# A minibinder against a cyanobacterial condensation domain

A tryptophan sits on a helix beside an open β-strand edge, marking the binding site on this condensation domain-containing protein from Cyanophyceae. No binder here was made or assayed, so all structures and outcomes are computed.

Target, possibly one domain of the protein: MSSVERKLGSIENLFHIIQEFGGMIDVNIARIEGNVQPDILQKTLLLLQNRYPLLRVHIIELEDGAYFSSHKIKQIPLQVITKTDENQWVQIAESELHKKFSQNFHPLCRITLLKSSSRDGISEIIATFHHAISDGLSCLNFLENLLIYYNEILNKKK

Starting 63-residue minibinder: MKAKLYPVEEADENAIIFEDEDGNLMVLQADADEPEEVDGAYYNPKTKVLLVFYGVSVEIPDN

Structure prediction before any mutation:
């Protein structure tokens, strides 16, 4: 089975164990001028998942410890919410900090788009990561590359 | 494209929020040796969770 990538190291396993007790979730938010098109964002996430190997794994429990596996890995989940309140992103961020990751077949990242309904408003992308992958993945670099790829896709479709 | 990126952190419930002499919003975490400047702090009285936000500005070129 070529889908089992490697065993978690001691630090990664510590973060995994702590997350099971309600901690070690990383939340990062991009606040963007304008609205964000969900279909373009979805295409962007597919490209980023292909770019970052740690976004193509989930954690499985084997007899001798926890492992990263790419077997049947799902796409990064994208939830789209129409923005109704200026501070809504704060409430979503709080909720995300306390929501652990499911272990089977789900990537260790999930995305919420808080979509502005107007060109002149602010949209938020709320990116949540399992802390076990945050050391190998620069979350701010991920968000910067997300915006770069999104803008490239947006411009090529016109 | 202009955006601001915020790593989100839950502050210790004993953290101290204050403004420095220049008006900057500061957080001193319970275990920290020195305070840190933050872009925002939000307290939820129902959950008793304190969030702090550290903003980083980015500009994505048009080309």
């Amino acid at each position: 089975m070529s889908s089992v990538e490697r065993k978690l190291g001691s630090i990664e396993n510590l973060f995994h164990i702590i997350q099971e007790f309600g901690g070690m979730i990383d939340v990062n938010i991009a606040r963007i001028e304008g609205n964000v098109q969900p279909d373009i964002l979805q295409k962007t996430l597919l490209l980023l998942q292909n770019r970052y190997p740690l976004l193509r794994v989930h954690i499985i429990e084997l007899e001798d410890g926890a492992y990263f596996s790419s077997h049947k890995i799902k796409q990064i989940p994208l939830q789209v919410i129409t923005k109704t309140d200026e501070n809504q992103w704060v409430q979503i961020a709080e909720s995300e900090l306390h929501k652990k990751f499911s272990q089977n077949f789900h990537p260790l990242c999930r995305i919420t788009l808080l979509k502005s309904s107007s060109r002149d408003g602010i949209s938020e992308i709320i990116a949540t990561f399992h802390h076990a992958i945050s050391d190998g993945l620069s979350c701010l670099n991920f968000l910067e590359n997300l915006l770069i790829y999104y803008n490239e896709i947006l411009n090529k479709k016109k | 494209m202009k955006a601001k990126l915020y790593p989100v952190e839950e502050a210790d419930e004993n953290a101290i929020i204050f403004e420095d002499e220049d008006g900057n919003l500061m957080v001193l975490q319970a275990d920290a040796d020195e305070p840190e400047e933050v872009d925002g702090a939000y307290y939820n009285p129902k959950t008793k969770v304190l969030l702090v936000f550290y903003g980083v500005s980015v500009e994505i070129p048009d080309n």

The binder's first strand pairs with the target strand running from V27 to E33. Its fourth and fifth strands cover the target helix bearing that tryptophan, W89, along with V90 and E94. Each trial changes binder residues in the template, the best design so far, and is compared with it.

## The strand edge and the tryptophan helix

Trial 1 is K2→R/F53→L. Think of it as a large downgrade to predicted binding. In the template, K2 lies against target E33, and F53 covers target W89 and V90. Arginine keeps the charge, whereas leucine gives up an aromatic face, so I suspect position 53. The variant has no reliable pose in which to check that.

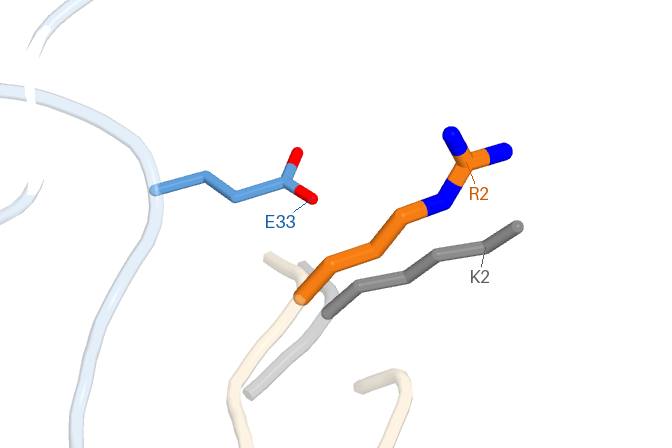
K2→R near target E33, with the old side chain gray, the new one orange and target residues blue. These views use one predicted model apiece and draw its polar contacts as dashes; the text counts only contacts that most of the models share.

In trial 2, the Q29→F/G40→K variant is predicted to bind more strongly. Glycine made no lasting contact from the fourth strand, but K40 hydrogen-bonds to target N87 and lays its aliphatic stem across W89 and V90. Loop position 29 makes no steady contact before or after, so lysine is the likelier contributor. Although binder L5 loses target L140 and binder E10 loses its bond to target H98, both changes enter the template.

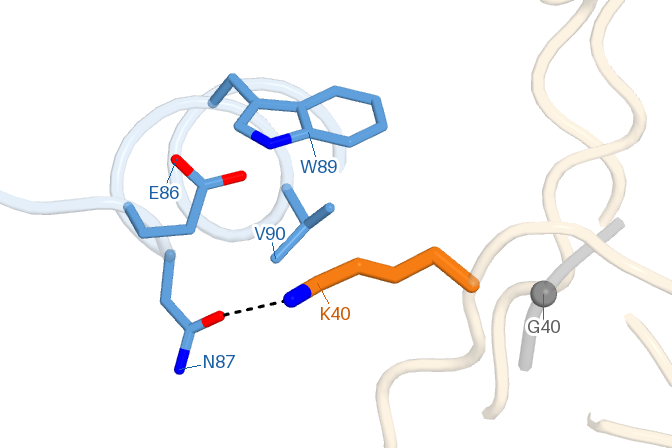
G40→K with target E86, N87, W89 and V90.

Trial 3, K2→G/K4→F/K40→D/N63→E, is expected to disfavor complex formation strongly. The template's K2 and K4 make backbone hydrogen bonds to target E33 and R31, while N63 only grazes target N155. Glycine may loosen the strand pairing, and aspartate lacks the long stem that K40 rests on the tryptophan. No dependable pose emerges to separate these effects.

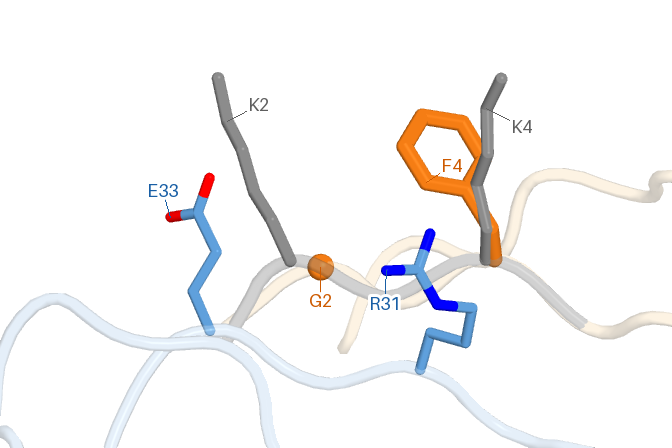
K4→F and K2→G with target R31 and E33.

After V8→W/F53→M in trial 4, modelled binding deteriorates sharply. V8 bonds through its backbone to target V27 and fits among V27, I29 and A93, probably too tight a space for an indole. Methionine also removes the ring facing target W89. The variant cannot be placed with confidence.

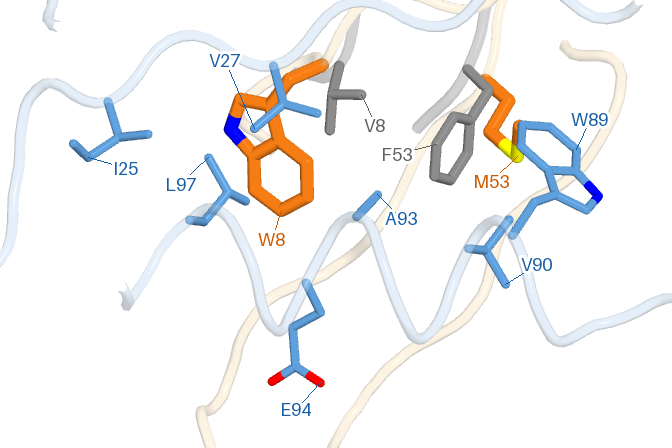
V8→W and F53→M, overlaid on the template's pose, with target V27, W89, V90 and A93.

Trial 5 brings L5→M/V8→I/N44→L/V58→I, a large predicted downgrade, again without a trustworthy pose. Three changes are conservative: L5 contacts target A30 and L143, V8 fills its small hollow, and V58 brushes target L147. N44→L is the chemical break, since leucine cannot replace the amide's hydrogen bond to target E94, though crowding at position 8 could also matter.

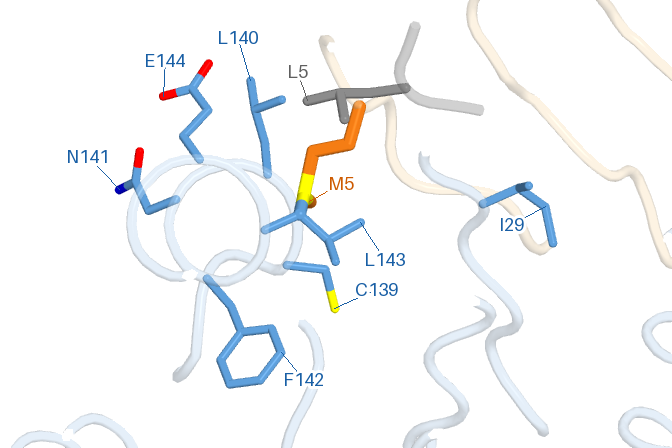
L5→M among target I29, L140, L143 and E144.

The P7→A/E36→Y variant of trial 6 is predicted to bind more tightly. Proline rested on target L140, whereas alanine only skims V27, N28 and L140. Its neighbors gain, however: Y6 reaches target I29, V8 trades target A93 for L97, and E10 recovers its bond to target H98. Removing proline may let the strand settle. Loop position 36 has no steady contact either way, so its share is unclear. Both changes are carried forward.

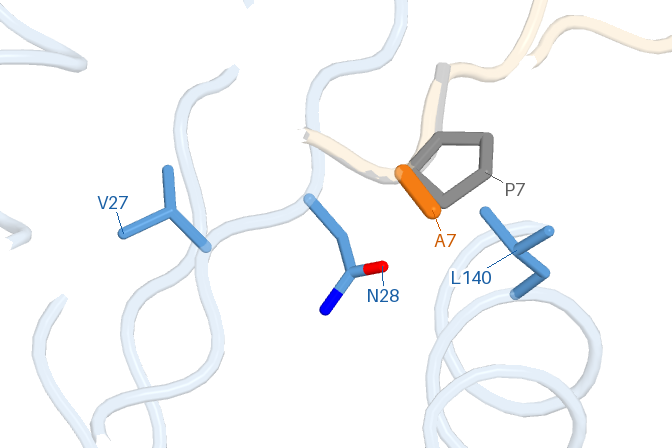
P7→A beside target V27, N28 and L140.

Trial 7, K2→L/K40→N/F53→Y/N63→P, weighs heavily against the complex in the prediction. L2 loses the backbone bond to target E33, and N40 no longer reaches W89. Y53 keeps target W89 but lets go of I29 and V90, perhaps because its hydroxyl suits that greasy patch poorly. Binder A3, Y6 and V8 also shed contacts. P63 now meets target N151, E152 and N155, and Y42 meets W89, apparently without compensating.

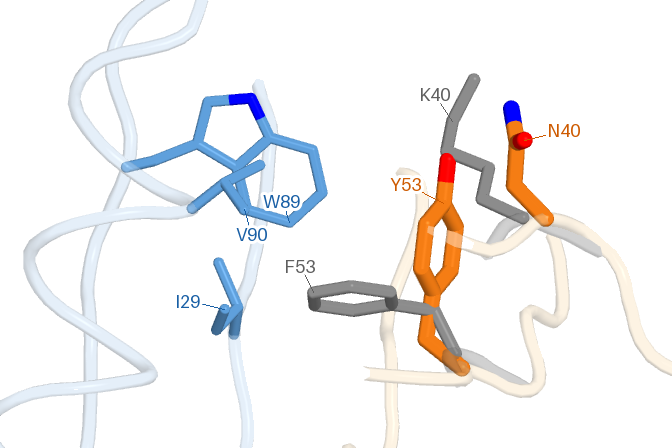
F53→Y and K40→N with target I29, W89 and V90.

## Side chains along the paired strand

With K2→W/L5→N/Y6→L/N44→Q in trial 8, computed binding falls steeply and no pose is convincing. L5 lay against target A30, L143 and E144, a largely nonpolar seat for an asparagine. Y6 spanned target I29, R31 and W89, which leucine may be too short to do. The bonds from binder K2 to target E33 and binder N44 to target E94 are also at risk.

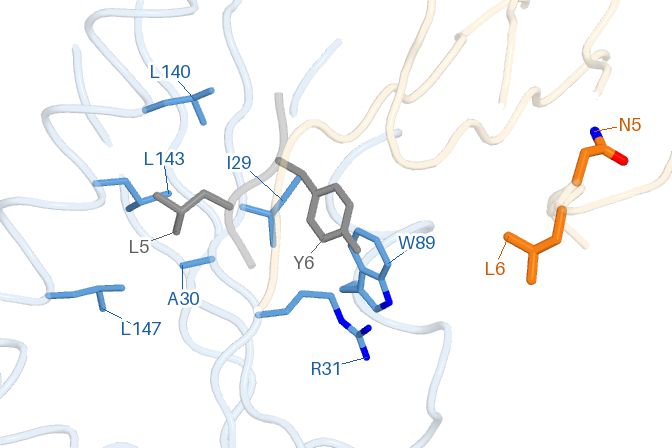
Y6→L and L5→N, overlaid on the template's pose, with target I29, A30, R31, W89 and L143.

Think of trial 9, A3→S/D62→E, as a plain downgrade to expected binding. Serine still touches target I32 but brings a hydroxyl to a hydrocarbon surface. E62 loses the faint contact that aspartate had with target N151 and N155. Further off, Y6 and F53 release target I29 and V8 releases target L97, suggesting a small shift of the sheet.

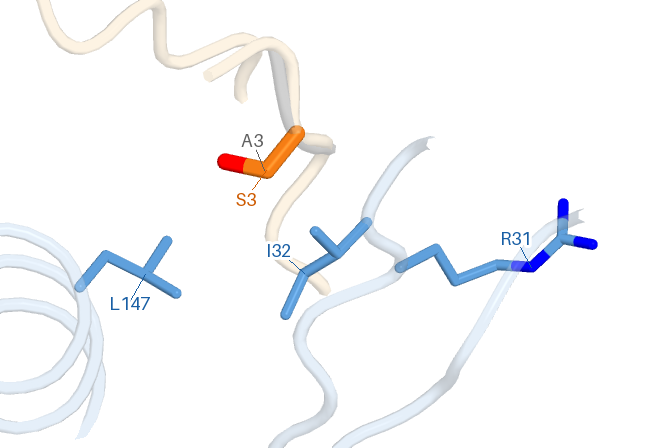
A3→S with target R31, I32 and L147.

The Y6→E/I60→E variant in trial 10 is predicted to bind far less strongly. E6 retains the backbone bond to target I29 but none of the ring's contacts with I29, R31 and W89. E60 abandons target L147 and I148, and neighboring P61 loses its backbone bond to target N151. Carboxylates seem poor substitutes on these surfaces, even where strand pairing survives.

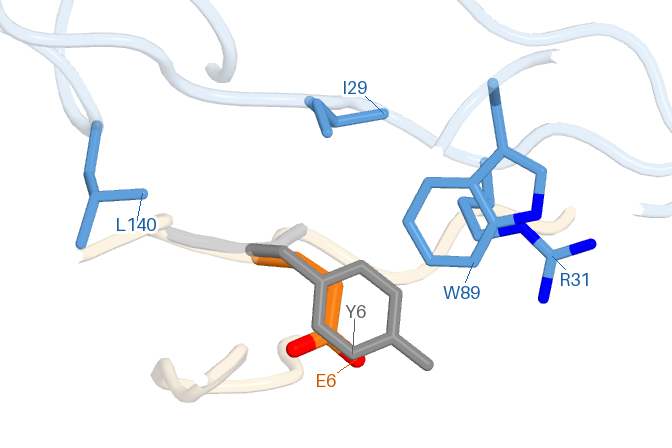
Y6→E with target I29, R31, W89 and L140.

In trial 11, L5→D/L51→A is computed to disfavor the complex greatly, leaving no credible pose. Aspartate would put a charge against target A30 and L143, close to the like-charged E144. Alanine would remove most of the side chain that L51 rests on target E94. Either could be costly.

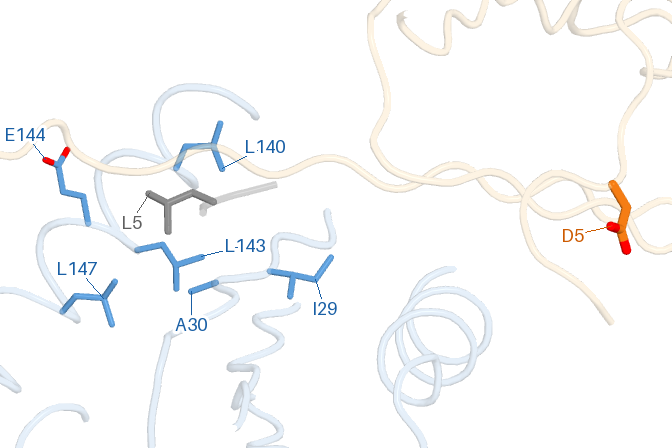
L5→D, overlaid on the template's pose, with target A30, L140, L143 and E144.

## The N-terminal helix and the flanks

Predicted binding improves with trial 12, K4→R/E9→I/Y54→F/V58→I. R4 keeps the backbone bond to target R31, and I58 only brushes target E144 and L147. The news is on the target's N-terminal helix: I9 meets I17 and F21, and F54 meets L14 and I17, where their more polar predecessors made no lasting contact. Covering this hydrophobic face plausibly outweighs the contacts that binder L5, Y6 and V8 give up, although no change is isolated. All four join the template.

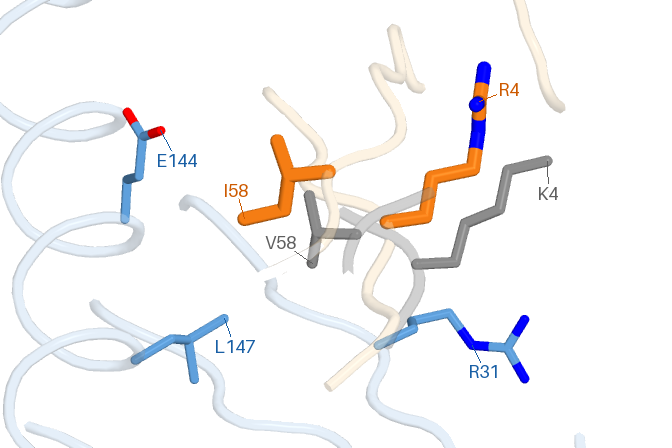
K4→R and V58→I with target R31, E144 and L147.

Trial 13, I9→L/A32→V, reads as neutral for predicted binding. L9 loses hold of target I17 and F21, and binder V32 loses the contact that alanine had with F21. The contacts do not explain this tolerance, which cautions against crediting I9 for the previous gain. The template keeps I9 and A32.

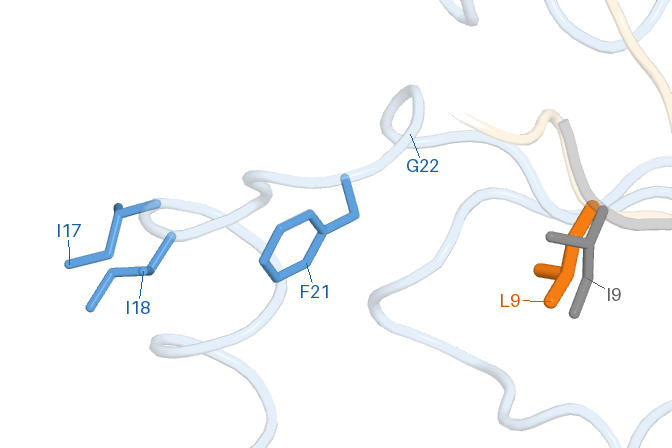
I9→L with target I17, I18, F21 and G22.

In trial 14, the K2→Y/A3→T/N44→H/I58→M variant is expected to bind much more weakly, and its placement is uncertain. K2 and I58 touch the target only lightly in this template. I would look first at threonine crowding target I32, where A3 fitted, or histidine disturbing the bond from N44 to target E94.

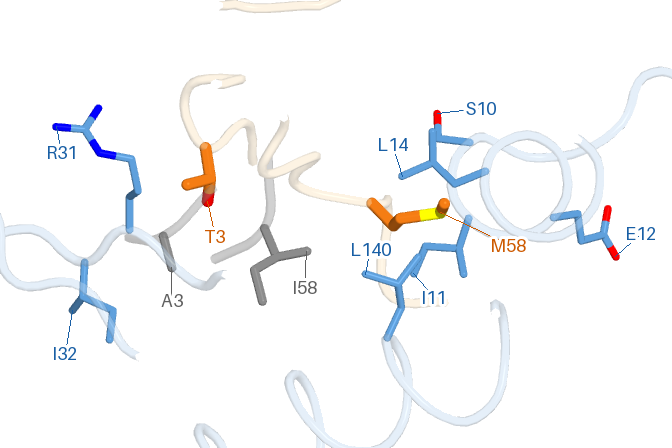
I58→M and A3→T, overlaid on the template's pose, with target I11, L14, R31 and I32.

## Around target E94 and in the loops

Trial 15, K40→R/L51→S, is predicted to disfavor complex formation. Arginine still covers target W89 and V90 but brings its charge close to target R31. Serine scarcely reaches target E94 and L97, while binder T47 loses its hydrogen bond to E94 and V49 loses contact with it. Despite new contacts from binder Y6 and V8, repulsion and a looser fit around the glutamate may both count against it.

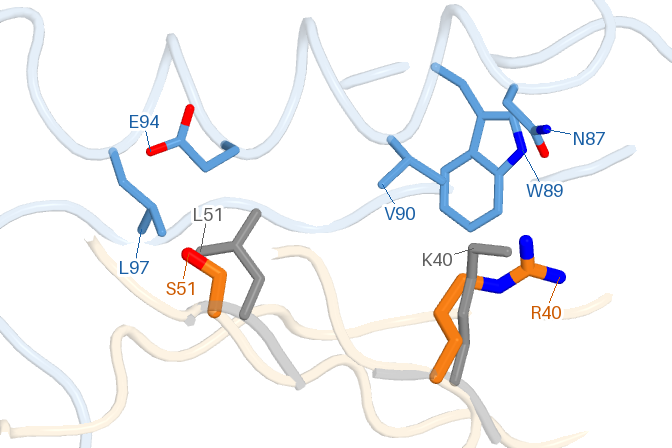
K40→R and L51→S with target W89, V90, E94 and L97.

Modelled binding remains comparable after D12→E/K46→E in trial 16. Both loop positions lack steady target contact before and after, which probably explains why even a charge reversal passes unnoticed. Neither change is kept.

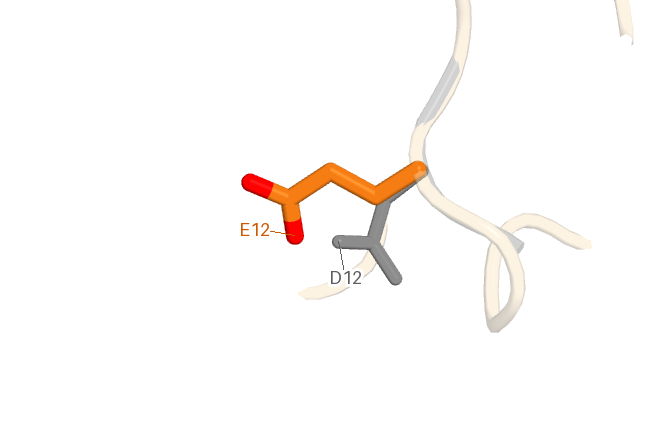
D12→E, with no target residue near enough to draw.

Think of trial 17, V49→L/L51→K, as a large downgrade to computed binding. K51 does form a salt bridge with target E94. However, L49 loses valine's contacts with target E94 and H98, T47 loses its bond to E94, and V8 slips off target I29, even as Y6 and F53 reach it. The ion pair apparently cannot pay for the disturbed fit.

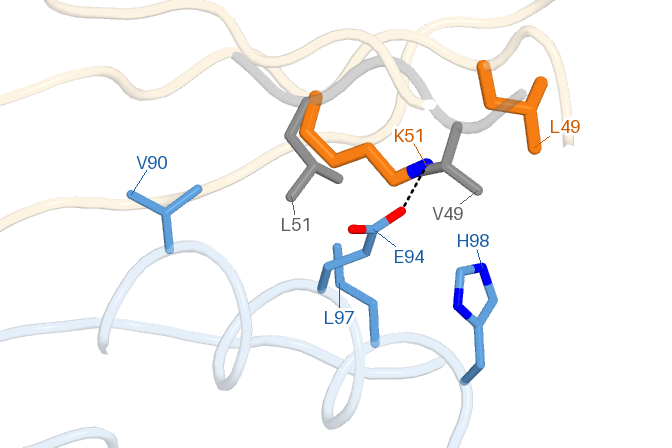
L51→K and V49→L with target V90, E94, L97 and H98.

## What this target wants

The best design is the template from trial 12, predicted to bind far better than the start, with a confidently modelled interface. It carries K4→R/P7→A/E9→I/Q29→F/E36→Y/G40→K/Y54→F/V58→I. In this complex, binder F29 and Y36 both reach target F21, although neither had a steady contact when introduced.

Final sequence: MKARLYAVIEADENAIIFEDEDGNLMVLFADADEPYEVDKAYYNPKTKVLLVFFGVSIEIPDN

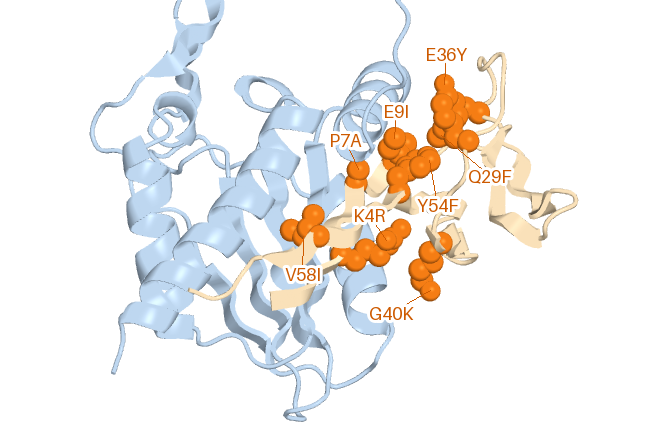
The final complex, with the target pale blue, the binder pale orange and side chains that differ from the start as orange spheres.

Since changes came in groups, individual preferences are inferences. The predictions favor a first strand whose positions 4, 6 and 8 pair with target R31, I29 and V27. It works best with alanine at 3 and 7, leucine at 5, tyrosine at 6 and a compact valine at 8.

Over target W89 and V90, they favor binder K40 and F53. Around target E94, they favor hydrogen bonds from N44 and T47, with nonpolar V49 and L51 alongside. Binder I60 covers target L147 and I148, while hydrophobic side chains such as F54, F29 and Y36 cover the N-terminal helix. Position 9 tolerates isoleucine or leucine, and loop positions 12 and 46 accept glutamate.

The predictions argue against acids at binder positions 5, 6, 40 and 60, extra bulk at 3 or 8, and replacing N44, L51 or F53, even to gain a salt bridge at position 51.